User: The target is a bacterial four helix bundle protein: MARARYDLEDRLIDFAVQVCLLIDRFPSTPIAKHVATQITRSGTSPFANYGEAQGAESRQDFVHKLRVCLKELRETQAWLKFVQRMNLCPDDVVAVREECNELVAIVVASVRTASGKCKMSNVQ
The starting design is a 63-residue minibinder: MSEDEEELRKELLKIFKESKEELKENGKLSKEMKRKLYGAYLFLRWAGFPDAEDFADLLSEIQ

The two are predicted to dock like this:
């Protein structure tokens, strides 16, 4: 699809792929296997929840589904921090963390906008 | 198309205007304004407002 139209669903899918590719670098230890299971679920849930938001039947439903997407992104964000601190996958974790942080910020702004909390702020 | 959604649409058009003013004054948009603009685009697209295309065009321009 056109990249210039900011297809958030595609971006979330690409992020999920990045997360899953990190798992290929994990060692075969009990803790690494546990983390891999958790982050696979949390890292792939955002695009699914956003897909459901696109089909929402009301503004309230749209906001709710965006909040679920946000919740899963924040969980993934925490797991990525854990991955880095445990040195489970030293290569490319920083780049994946940075993308996750940006996606969180985008979805936060989207929730605020759709909920009506994005009014003009006092600039001073 | 509900009155609630139309009222929000009107507020989001203020974000569009503010974005164009900031772009004119500064030559670029802050990350925060870009995210606001994108959030407005997502809502307008979901709700089916044709204004979404204007937002998408602006978002493409500032890349």
How does it sit on the target?

Model: The binder's second helix makes most of the contacts. Its R35 pairs with target E102, R45 hydrogen-bonds to target Y50 and Q54, and F43 and W46 lie against target R59 and F62. Helix 1 reaches target R59 and the region around T113, while helix 3 meets the target loop containing R5 and Y6. All structures and outcomes here are computed, with nothing measured in a lab.

User: True or false: with R35→Y + G39→L, the binder no longer binds as well as the starting design.

Model: True, predicted binding is far weaker. In helix 2, R35 has its salt bridge to target E102, and G39 just grazes target S110 and T113. The new design cannot be placed reliably. Leucine may be too bulky for a glycine's space, but this pair does not separate the two effects. Neither substitution is kept.

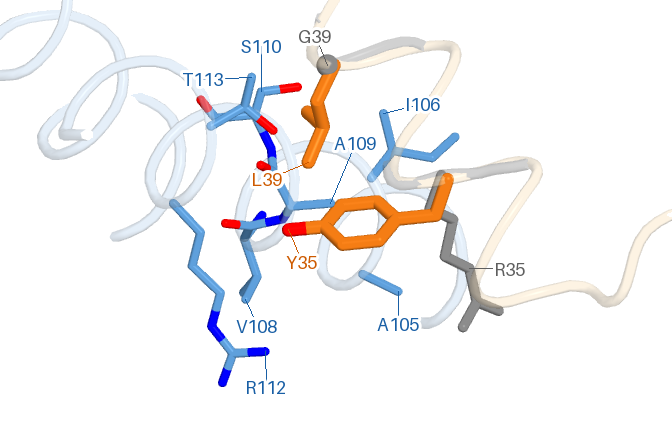
R35→Y + G39→L laid onto the starting pose near target A105, I106, S110 and T113, with old side chains gray, new ones orange and target residues blue. Here and below, any dashes link polar atoms that lie close in one sampled model; the text counts only contacts that most of the models share.

User: Which direction does affinity move with G39→A + E53→D?

Model: Upward, in the prediction. Alanine's methyl rests against target A109 and S110, where glycine offers almost nothing. In helix 3, D53 forms a salt bridge with target R5, which E53 only brushes. Binder R45 also pairs with target D7, although helix 1 loosens from target R59. Either substitution could be responsible, and both enter the running best.

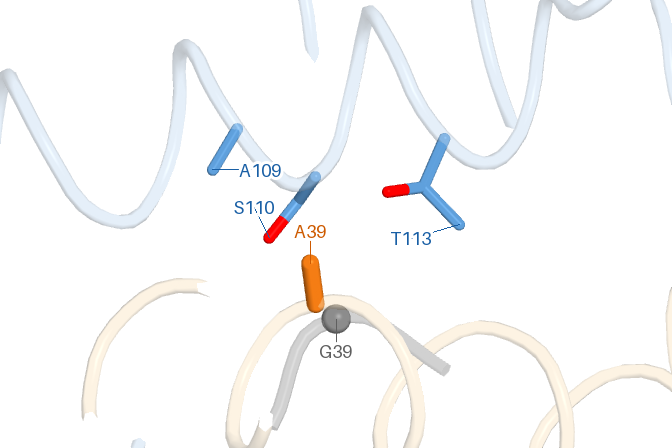
G39→A beside target A109, S110 and T113.

User: Can I order L8→V without worrying about losing binding?

Model: No, binding is expected to drop. Binder position 8, in helix 1, only skims target R59 and T113 with either residue, but the bridge from D53 to target R5 disappears. Valine is smaller and less suited to helices, so it may act through the binder's fold.

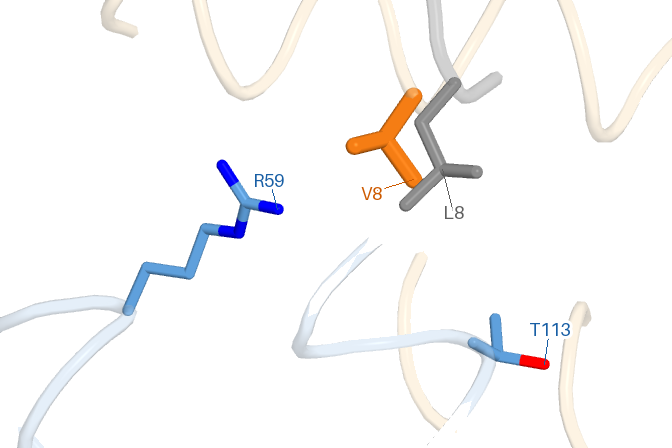
L8→V near target R59 and T113.

User: Is E7→D something I'd regret ordering, binding-wise?

Model: Not really; predicted binding is about the same. This helix 1 position makes no lasting contact with the target at either side chain length. The running best keeps E7.

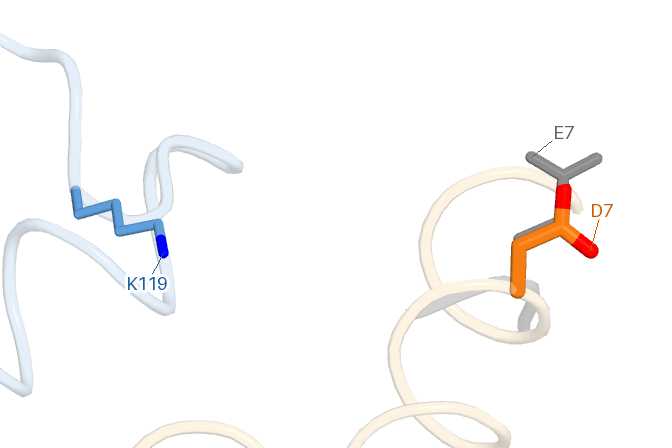
E7→D with target K119.

User: Compared with the running best, does W46→I improve binding?

Model: No, modelled binding declines sharply. W46, in helix 2, nestles among target Q54, A56, S58, R59 and F62 and hydrogen-bonds to the A56 backbone. Isoleucine has neither the broad ring nor its NH donor, which may explain why this design finds no dependable placement.

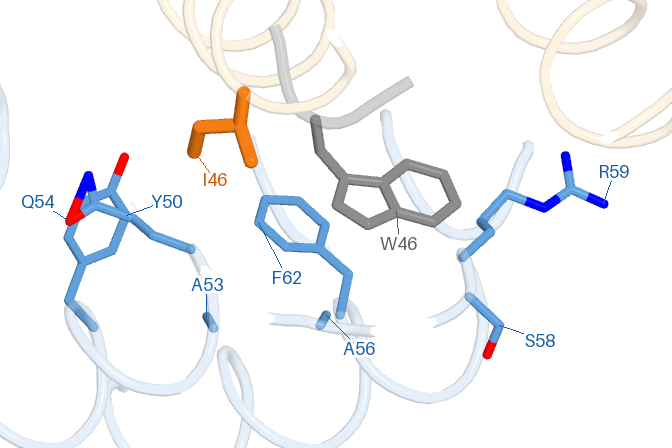
W46→I among target Q54, A56, S58, R59 and F62.

User: Evaluate A39→G + W46→A against the running best.

Model: It is predicted to underperform by a wide margin, with no trustworthy bound arrangement. Helix 2 gives up both the methyl against target A109 and S110 and the ring against target R59 and F62. Given the isoleucine result, losing tryptophan could be enough, though the effects are mixed here.

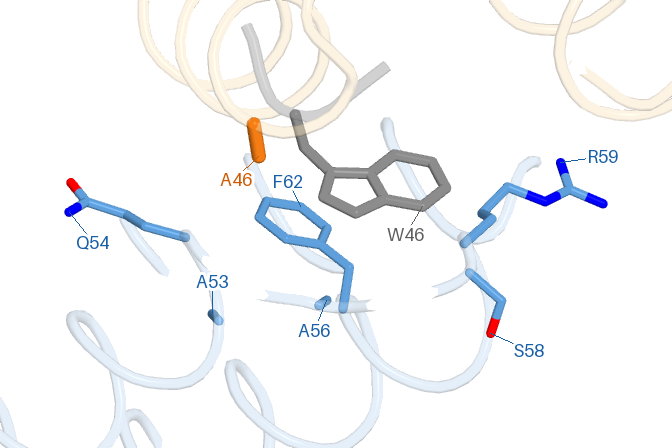
W46→A among target Q54, A56, R59 and F62.

User: True or false: with F43→M, the binder no longer binds as well as the running best.

Model: True, it is predicted to bind much less well. F43, in helix 2, contacts target R59 and A114. Methionine keeps both and adds target F62, but the binder shifts, separating L12 from target T113 and L42 from target Y50. The rigid ring may set an orientation that a flexible chain cannot hold.

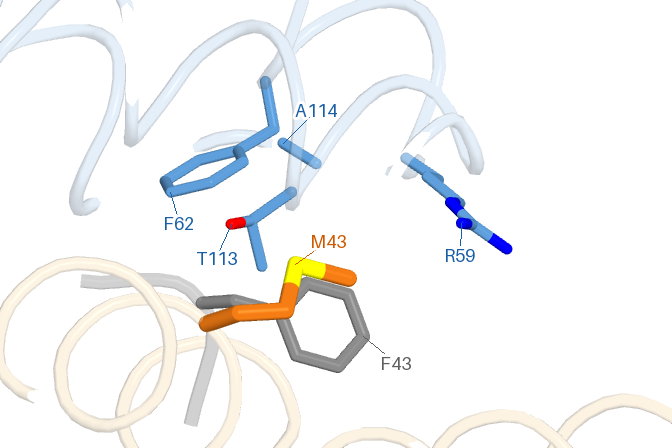
F43→M beside target R59, F62, T113 and A114.

User: Which way does affinity move with L8→F + R45→K?

Model: Steeply downward, as computed. F8 presses more closely on target R59 and T113 than leucine does, while binder L12 loses target T113. In helix 2, lysine fails to reproduce arginine's salt bridge to target D7 and hydrogen bonds to target Y50 and Q54. Added bulk, lost polar contacts or both could be responsible.

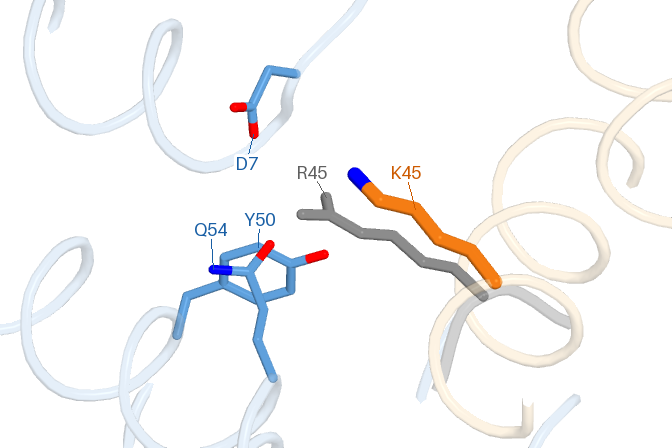
R45→K near target D7, Y50 and Q54.

User: Can I order F43→D without risking binding?

Model: No, predicted binding falls. Aspartate hydrogen-bonds to target S110, T113 and the A114 backbone, but gives up the ring's contact with target R59. Those bonds probably do not repay the cost of partly burying a charge and removing aromatic packing.

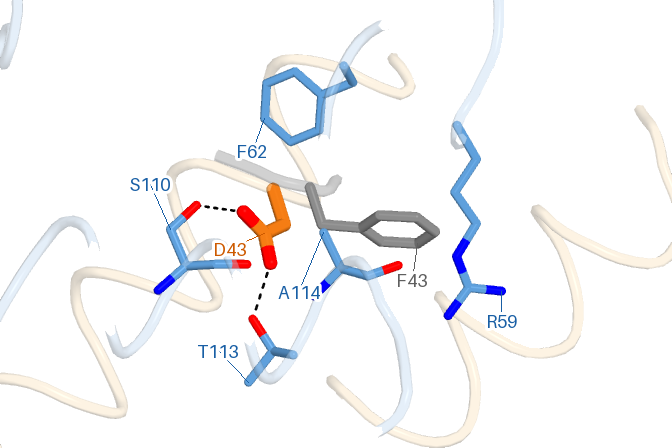
F43→D among target R59, S110, T113 and A114.

User: Would I regret ordering E7→K?

Model: Not really; binding is expected to hold. Neither residue engages the target consistently, so even a charge reversal seems tolerated at this helix 1 position. It is not carried forward.

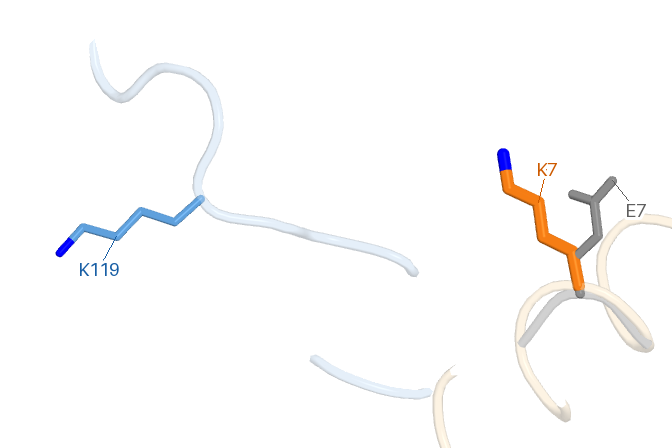
E7→K with target K119.

User: Does the A39→T design bind better than the running best?

Model: No, predicted binding declines greatly. Threonine keeps alanine's contacts with target A109 and S110 and adds a hydrogen bond to target T113. Elsewhere, binder S60 loses its bond to the target Y6 backbone, and R45 its packing against target Q54. A branched side chain may be too large where the helices come so close.

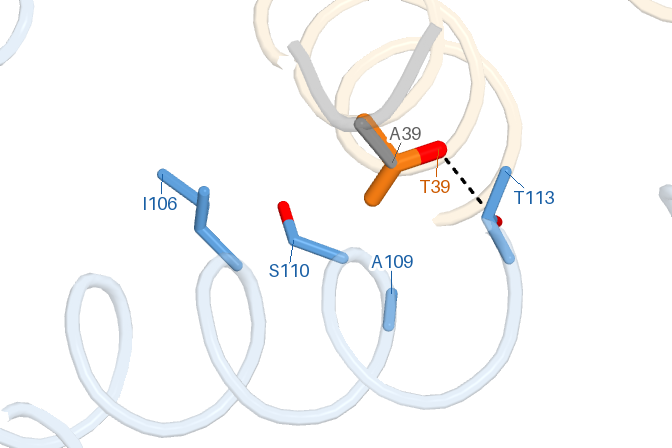
A39→T beside target I106, A109, S110 and T113.

User: Evaluate how L42→V affects the binder.

Model: It is predicted to outperform the running best, and replaces it. In helix 2, leucine touches target L8 and Y50, whereas valine fits against target Y50, F62, L66 and S110. The shorter side chain seems to seat better in this largely hydrophobic patch. Binder Y41 also gains a hydrogen bond to target D7.

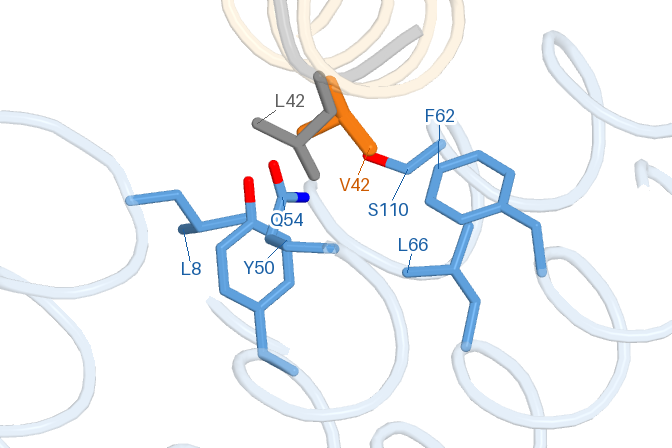
L42→V among target L8, Y50, F62, L66 and S110.

User: True or false: with E7→M + V42→I, the binder no longer binds as well as the running best.

Model: True, modelled binding is weaker. Position 7 still has no stable target contact. Isoleucine at 42 reaches target L8 but loses target L66, partly resembling leucine. Since other substitutions at 7 are neutral, isoleucine's extra carbon is the likelier cause, though it is not tested alone.

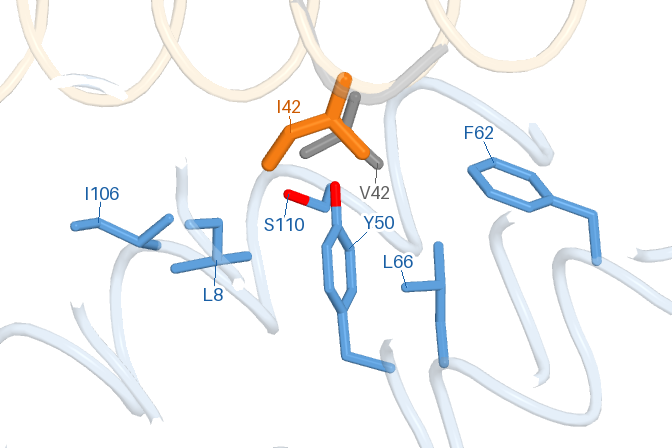
V42→I among target L8, Y50, F62, L66 and S110.

User: Which direction does affinity move with R35→Y alone?

Model: Upward, by prediction, making this the running best. Tyrosine lies against target E102, A105 and I106 as arginine does, and hydrogen-bonds to E102, while binder K34 takes over the salt bridge. This points to G39→L as the problem in the earlier pair, although the surrounding design now differs.

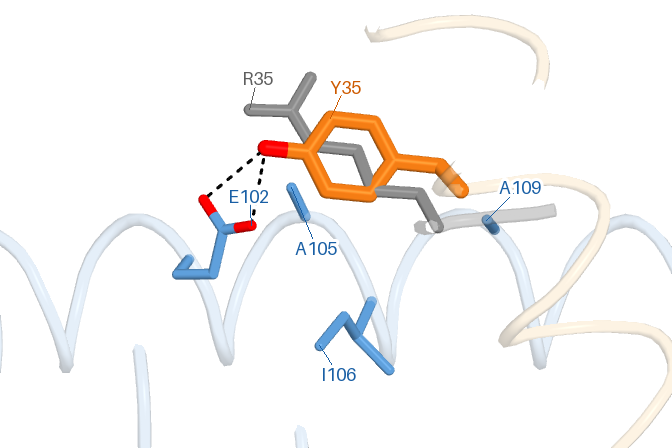
R35→Y beside target E102, A105, I106 and A109.

User: Can I order I15→V without worrying about binding?

Model: Yes, predicted binding holds steady. In the running best, I15 in helix 1 has no persistent target contact, and valine has none either. The running best retains isoleucine.

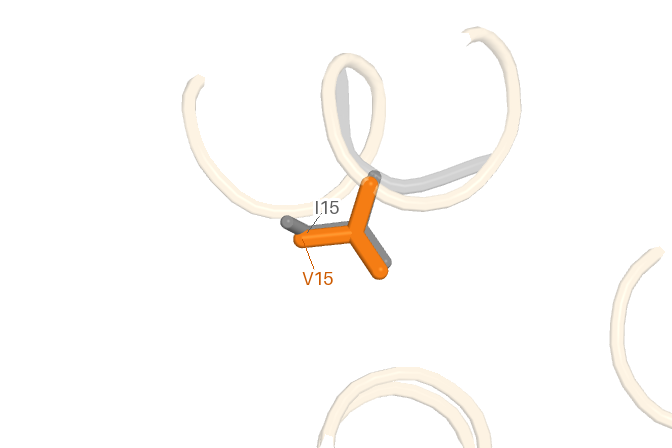
I15→V, with no target residue close enough to draw.

User: Is Y38→A + R45→K something I'd regret?

Model: Not really; computed binding is about unchanged. In helix 2, A38 keeps target I106 but loses target Y6 and R11, and K45 gives up arginine's bonds to target D7 and Q54. New contacts may compensate: V42 with target Y50 and F62, and binder Q63 with target Y6. The result also casts suspicion on L8→F in the earlier pair. Neither substitution is kept.

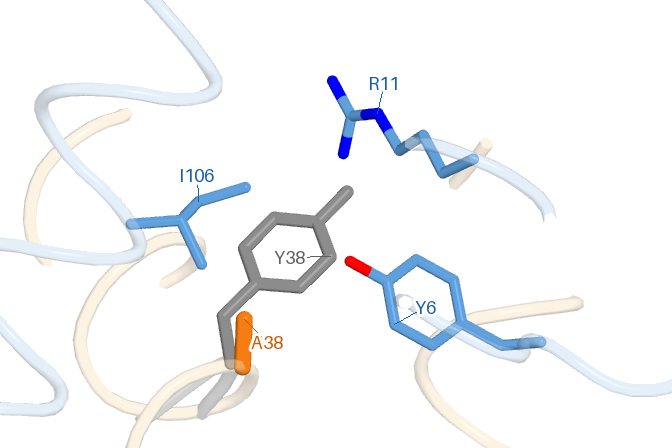
Y38→A near target Y6, R11 and I106.

User: Compared with the running best, does E61→Y improve binding?

Model: No, predicted binding is on a par. Neither residue at this helix 3 position settles against the target, so the ring has little to add. E61 stays.

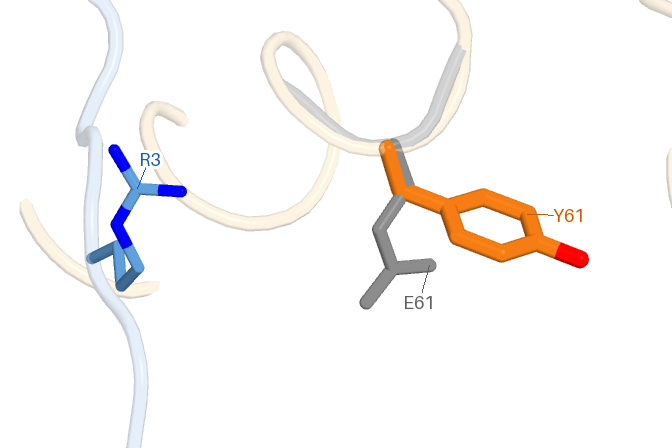
E61→Y with target R3.

User: Evaluate L59→A against the running best.

Model: It is expected to underperform. Both residues touch target Y6 from helix 3, so the direct contact alone does not explain the drop. Bonds vanish from binder K34, Y38 and Y41 to target E102, R11 and Y6 respectively, suggesting that leucine's bulk supports the surrounding interface.

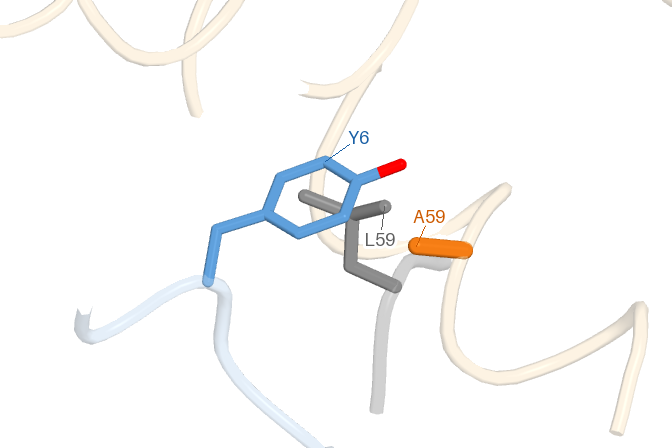
L59→A beside target Y6.

User: Which design is best overall?

Model: The one carrying R35→Y + G39→A + L42→V + E53→D, which has a confidently modelled interface and is predicted to bind far better than the start.
Its sequence is: MSEDEEELRKELLKIFKESKEELKENGKLSKEMKYKLYAAYVFLRWAGFPDADDFADLLSEIQ

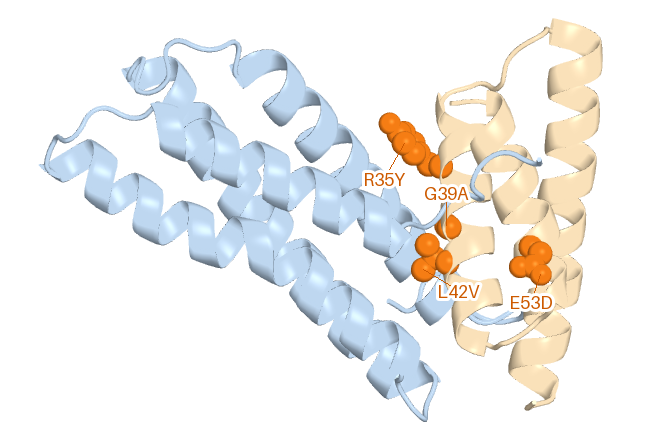
The final complex, with the target pale blue, the binder pale orange and side chains that differ from the start as orange spheres.

User: What does this target want from a binder?

Model: The predictions favor a closely fitted helix 2. That means tryptophan at 46 against target Q54, R59 and F62, phenylalanine at 43 beside target A114, and tyrosine at 35 over target E102, A105 and I106. Between these rings they favor compact side chains: alanine at 39 against target A109, and valine at 42 against target L66 and S110.

In helix 3, they favor leucine at 59 beside target Y6. Binder D53 and D57 pair with target R5, though the benefit of D53 is never separated from that of A39. Binder positions 7, 15 and 61 tolerate the single substitutions tried, and Y38 and R45 can change together despite their many contacts.

The predictions argue against replacing the rings at 43 or 46, going larger than alanine at 39 or probably valine at 42, and shortening binder L8 or L59. Extra hydrogen bonds at 39 or 43 do not appear to make up for a poorer fit.